# Redesigning a nanobody against ribosomal protein eL30

A leucine sits beside a phenylalanine in a loop of eL30, a protein of the large ribosomal subunit, forming a hydrophobic patch bordered by basic side chains.

Target sequence: MAVKKQKKSTENINARLAMVMKSGKYCLGYKQTLKTLRAGKAKLVIIANNTPPLRKSEIEYYAMLAKTGVHHYNGNNIELGTACGKLFRVCTLSITDAGDSDIIRSMPSENA

Starting nanobody: QVQLVESGGGLVQAGGSLRLSCAASGSSIRRYNVGWYRQAPGKQRELVAAIMPDGPTYYGDFVKGRFTISRGNAKNTVYLQMNSLSVEDTAVYYCAAVLGEDADYYEEYWGQGTQVTVSS

Backbone model:
Amino acid sequence: MAVKKQKKSTENINARLAMVMKSGKYCLGYKQTLKTLRAGKAKLVIIANNTPPLRKSEIEYYAMLAKTGVHHYNGNNIELGTACGKLFRVCTLSITDAGDSDIIRSMPSENA
Amino acid sequence: QVQLVESGGGLVQAGGSLRLSCAASGSSIRRYNVGWYRQAPGKQRELVAAIMPDGPTYYGDFVKGRFTISRGNAKNTVYLQMNSLSVEDTAVYYCAAVLGEDADYYEEYWGQGTQVTVSS
Repeated sequence: MAVKKQKKSTENINARLAMVMKSGKYCLGYKQTLKTLRAGKAKLVIIANNTPPLRKSEIEYYAMLAKTGVHHYNGNNIELGTACGKLFRVCTLSITDAGDSDIIRSMPSENA
Repeated sequence: QVQLVESGGGLVQAGGSLRLSCAASGSSIRRYNVGWYRQAPGKQRELVAAIMPDGPTYYGDFVKGRFTISRGNAKNTVYLQMNSLSVEDTAVYYCAAVLGEDADYYEEYWGQGTQVTVSS
């Protein structure tokens, strides 16, 4: 199978995520994301498009309480994982420090 | 448990090609996400290519169509064909195999790495 075509966009969320992975602070995974929201440390949460609905609703609820932006990633948990440079699936992640990335300022999100 | 052994690295002239192999033993890696990472001295390890059990492949942006990842399930091996190599591709290349449903819980196995050196 040939290389999958990337979704067309003038913004490259994957490049912004790569910058966070290089220079910022983050947690990958559902449990770690909830932990950062409850602690008030999450600055942005990203949710993959195949996240189970109950899990998605729970993350959205805690993000609303924490006034943390939520971005709905236009890709599944495998695509989000590889965008973070990982082979494991990532259904949700939180960014606690964007580092050199402008991802928090530049991404459409809810609650922010 | 899964053990991974990389091979196929070496010295090659710019513009040349190499084929890396990642041979697995202990258990089948048929159901694993398998990928290649690379790390140059003083740089962070970066994902080069990945292949999923059901066939989809993913490549880092710097690959620019030059590399191809594939599976040889009958040989329990994953390959990375690297073409049009440049000096910037010089690094230790690592194979990794991952099985799991979520970032919270997964099995992860790594090879020892194979050196790729591209001379100008």

All structures and binding effects here were predicted, and experiments might show otherwise. Numbering runs sequentially along each chain, without an antibody scheme.

In the starting design, the first reference, binder Y37, L47 and V98 surrounded that leucine, target L87, while binder V98, A103 and Y106 met target F88. Binder N33 and Y37 hydrogen-bonded to the loop's backbone, and CDR2 lay against the helix bearing target I78 and T82. Each design was made from the current reference, which changed only upon a predicted improvement.

Design 1. A to W at position 103 in CDR3 was predicted to bind worse. The alanine had fitted against target L28 and F88 and shared a backbone hydrogen bond with target R89. The variant could not be placed reliably, perhaps because the indole was too large for that space.

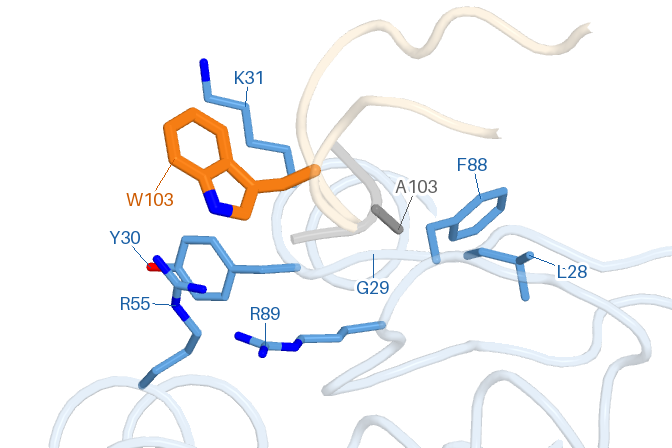
A to W at position 103, with the old side chain gray, the new one orange, and target residues including L28, F88 and R89 blue. The close-ups each come from a single predicted structure, whose polar contacts are dashed; the text goes by what most predictions agree on, which may be fewer bonds.

Design 2. G to M at position 35 in CDR1, with Y to D at position 105 in CDR3, was likely very detrimental to binding. The original residues had only grazed target L87 and K31, respectively. No dependable arrangement emerged, and either replacement could have been responsible.

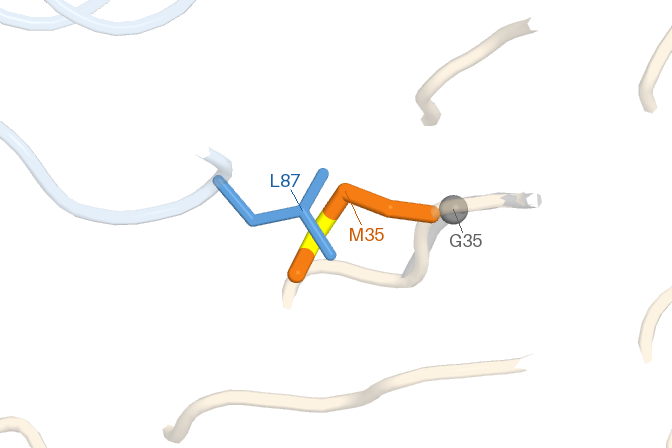
G to M at position 35 near target L87, with the variant laid onto the earlier pose.

Design 3. With M to F at position 52 in CDR2 and D to A at position 102 in CDR3, predicted affinity climbed. The methionine had reached only target I78, whereas the ring also covered T82 and L87, and binder P56 joined it on I78. The added hydrophobic contact may have outweighed the losses, which included the salt bridge from binder D102 to target R55 and hydrogen bonds to the backbone of target K22 and R89. This design became the reference.

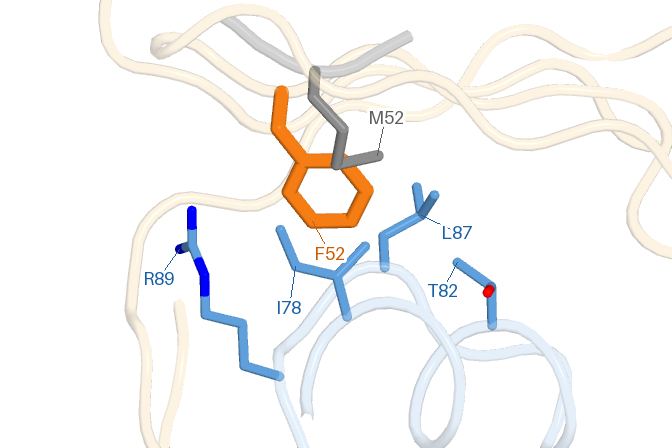
M to F at position 52 among target I78, T82, L87 and R89.

Design 4. F to M at position 52, with E to D at position 101 in CDR3, received a strongly unfavorable binding prediction. The pose shifted, leaving the methionine on target I78 and E79 without the ring's contacts to T82 and L87. The shorter acid at position 101 still touched target R89 but no longer formed a salt bridge. Either loss could have mattered.

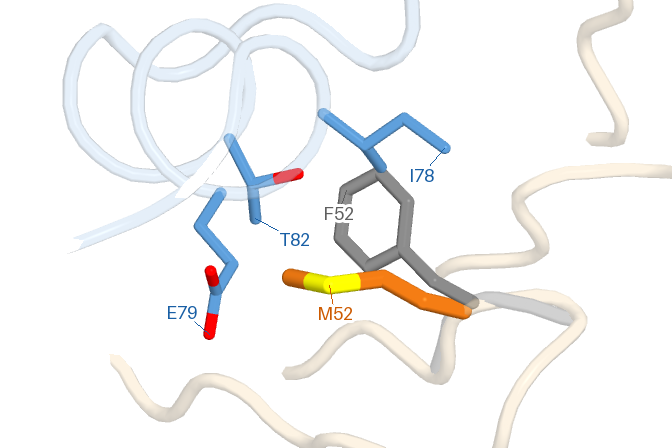
F to M at position 52 near target I78, E79 and T82, with the old binder laid onto the new pose.

Design 5. The variant with R to I at position 31 in CDR1 and Y to F at position 58 in CDR2 was predicted to bind about as tightly as the reference. Neither residue at position 31 engaged the target consistently. Both rings at position 58 rested on target T82, suggesting that the hydroxyl contributed little.

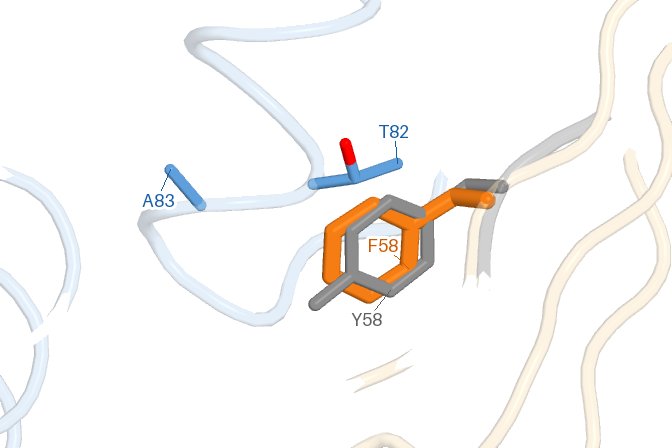
Y to F at position 58 beside target T82 and A83.

Design 6. P to S at position 53 in CDR2 was computed to bind better. Neither residue made lasting contact, but neighboring binder F52 now also reached target F88. Removing proline's backbone constraint may have let the ring settle differently. The serine was carried forward.

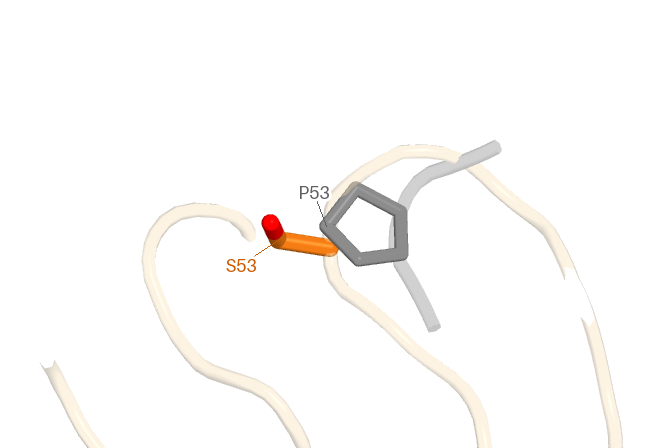
P to S at position 53, with no target residue close enough to be drawn.

Design 7. F to P at position 52, with G to L at position 100 in CDR3, was expected to be severely detrimental to binding. The phenylalanine had spanned target I78, T82, L87, F88 and R89, while the glycine had brushed F88. The complex became uncertain, plausibly through loss of the ring, crowding by the leucine, or both.

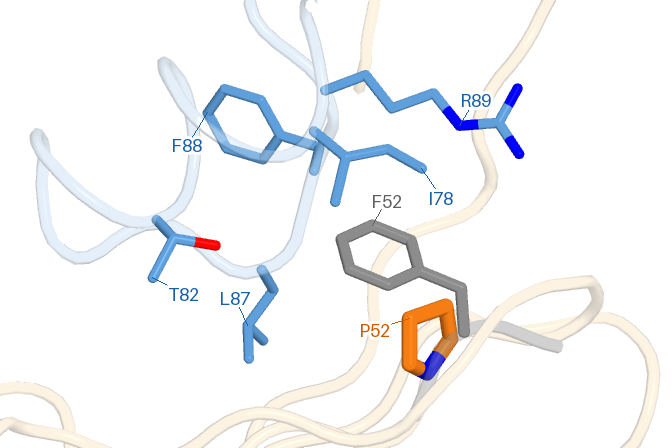
F to P at position 52 among target I78, T82, L87, F88 and R89.

Design 8. With D to E at position 54 in CDR2 and Y to F at position 58, modelled affinity was preserved. The longer acid kept the salt bridge to target R89, and the ring stayed against target T82. Neither replacement was retained.

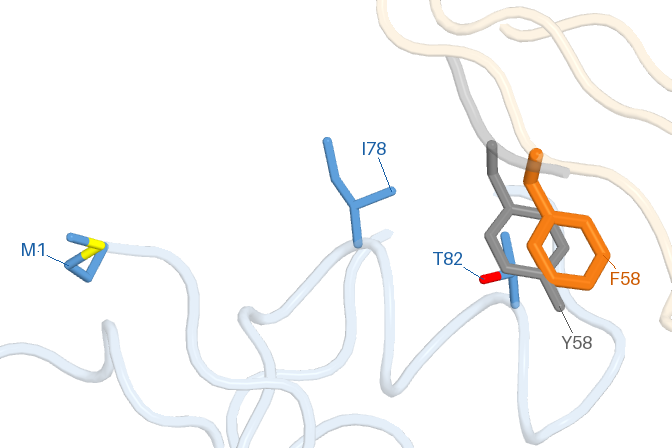
Y to F at position 58 near target I78 and T82.

Design 9. D to E at position 54, with D to Y at position 104 in CDR3, received a neutral binding prediction. The salt bridge to target R89 persisted. Tyrosine lay against target K31, where aspartate had only skimmed K31 and Q32, but the closer contact brought no evident gain.

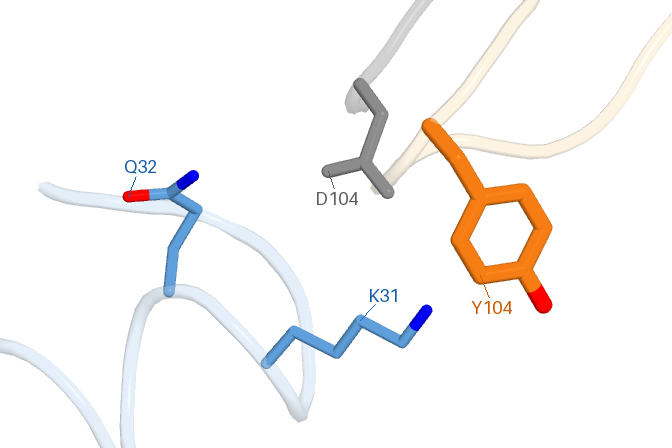
D to Y at position 104 beside target K31 and Q32.

Design 10. The variant with G to A at position 35 and Y to N at position 59 in CDR2 was predicted to bind far less tightly than the reference. Its placement was unreliable. Even a methyl group might have crowded target L87, although losing the tyrosine, which had no stable target contact, could instead have disturbed the nanobody's own structure.

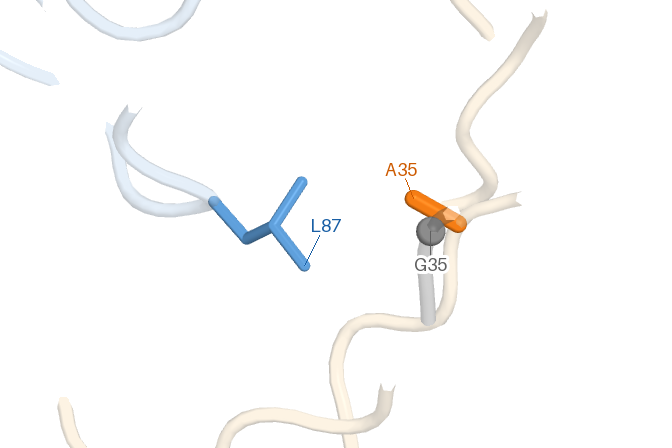
G to A at position 35 beside target L87.

Design 11. G to E at position 35 was computed to bind far worse. Glycine had lightly touched target L87, and this replacement alone left no credible binding arrangement. Glutamate probably brought bulk and charge where the leucine needed room.

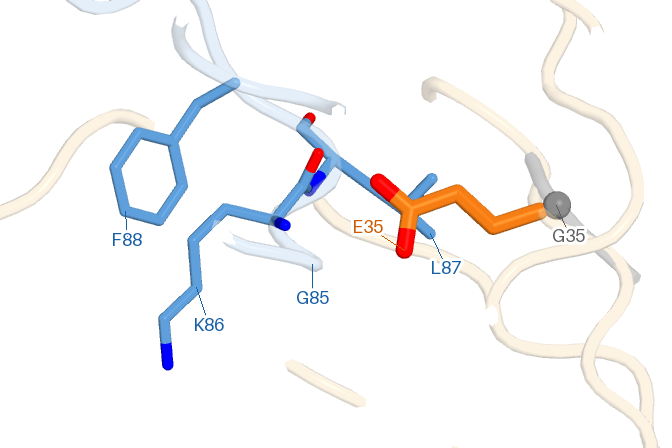
G to E at position 35 near target G85, K86, L87 and F88, with the variant laid onto the earlier pose.

Design 12. F to L at position 52 was likely very harmful to binding. Leucine kept target I78 and R89 but lost T82, L87 and F88, and binder A103 also parted from target F88. Hydrophobicity alone thus seemed insufficient, with the broad ring apparently needed to span helix and loop.

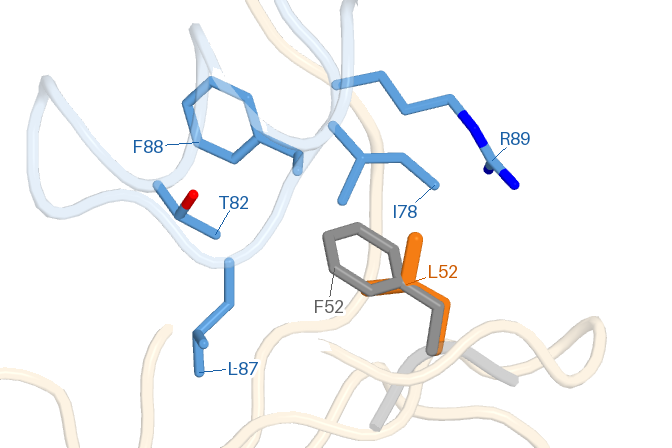
F to L at position 52 among target I78, T82, L87, F88 and R89.

Design 13. With A to K at position 96 in CDR3, predicted affinity fell. Lysine made fuller contact with target L87 than alanine had, but placing a charge beside a hydrophobic side chain may have cost more than the packing returned.

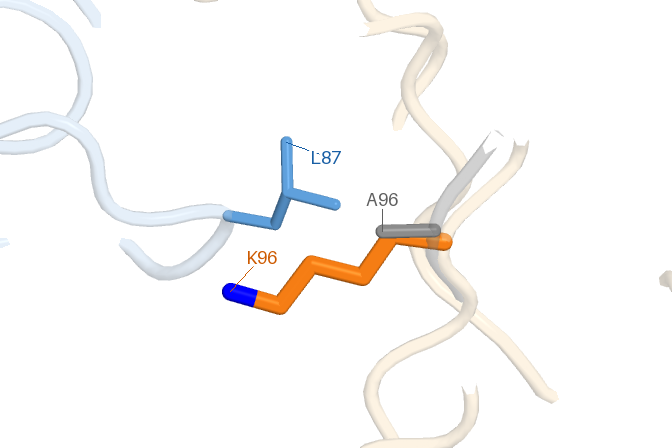
A to K at position 96 beside target L87.

Design 14. D to E at position 54, with A to D at position 102, received a favorable binding prediction. Glutamate maintained the salt bridge to target R89. The restored aspartate lightly touched target R55, F88 and R89, whereas alanine had only grazed F88. Extra negative charge near the arginines may have helped, though neither replacement was tested alone. Both entered the reference.

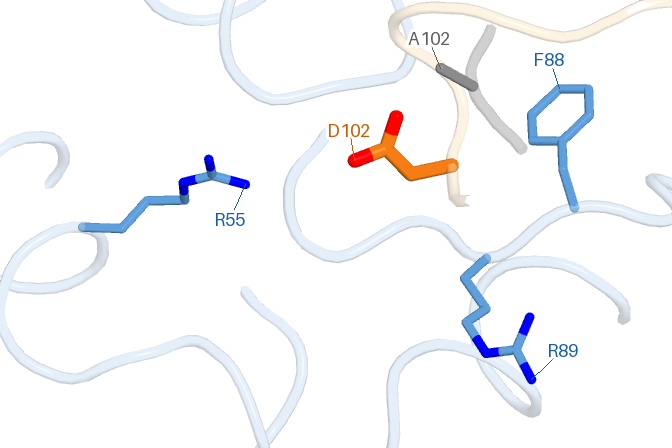
A to D at position 102 near target R55, F88 and R89.

Design 15. The variant with Y to F at position 58 was expected to bind about as tightly as the reference. Contact with target T82 survived, and this isolated replacement supported the view that the hydroxyl was dispensable. The tyrosine stayed.

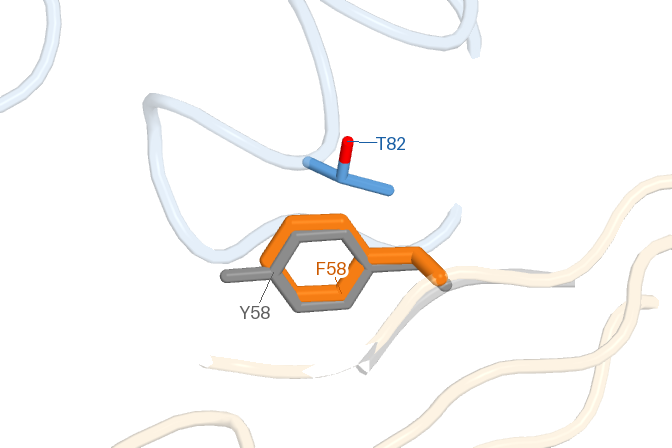
Y to F at position 58 beside target T82.

Design 16. G to Q at position 35 was predicted to bind far worse. With the glycine next to target L87 gone, no well-defined complex emerged. Since uncharged glutamine fared like glutamate, size seemed a likelier cause than charge.

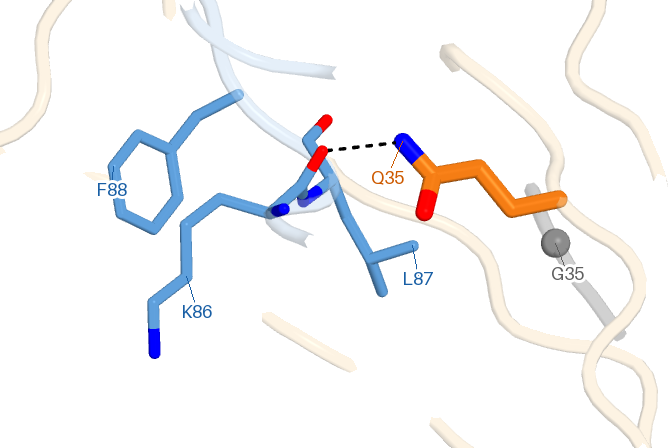
G to Q at position 35 near target K86, L87 and F88.

Design 17. G to R at position 35, with F to V at position 52, was likely highly detrimental to binding. Arginine added bulk where glycine had bordered target L87, and valine removed the ring that had covered target I78, T82, L87 and F88. The binding geometry was unresolved, and both replacements may have contributed.

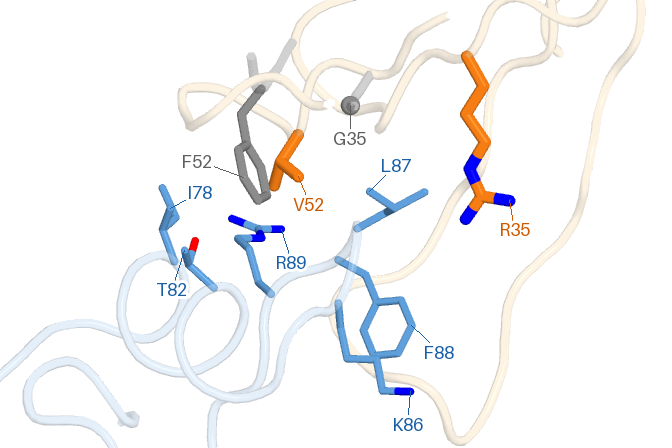
F to V at position 52 and G to R at position 35, with target residues including I78, T82, L87 and F88.

Design 14 was the best overall and was predicted to bind far better than the starting nanobody. It differed by F52, S53 and E54, position 102 having returned to aspartate.

Final sequence: QVQLVESGGGLVQAGGSLRLSCAASGSSIRRYNVGWYRQAPGKQRELVAAIFSEGPTYYGDFVKGRFTISRGNAKNTVYLQMNSLSVEDTAVYYCAAVLGEDADYYEEYWGQGTQVTVSS

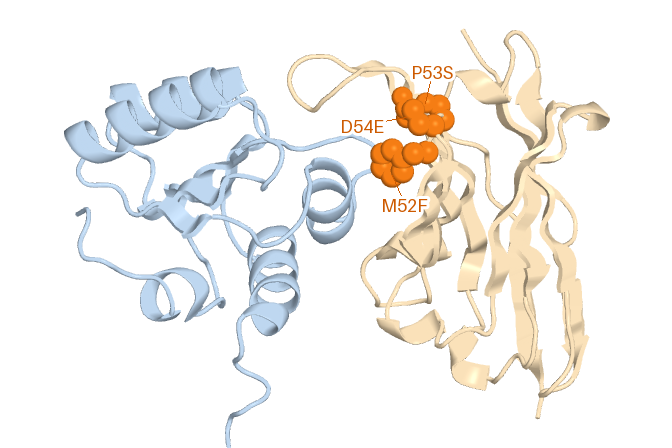
The whole final complex, with the target pale blue, the binder pale orange, and side chains that differ from the start as orange spheres.

The predictions favored a binder that enclosed target L87 and F88 without crowding them. Binder N33, Y37, V98, A103 and Y106 lined this patch, while N33, Y37, A103 and D104 hydrogen-bonded to the target backbone. Phenylalanine was preferred at position 52, linking the patch to target I78 and T82, with serine rather than proline beside it. The best design also had acids at positions 54 and 102, near target R89 and R55, and either tyrosine or phenylalanine served at position 58. The predictions argued against replacing glycine at position 35, removing the ring at 52, or introducing lysine at 96 or tryptophan at 103.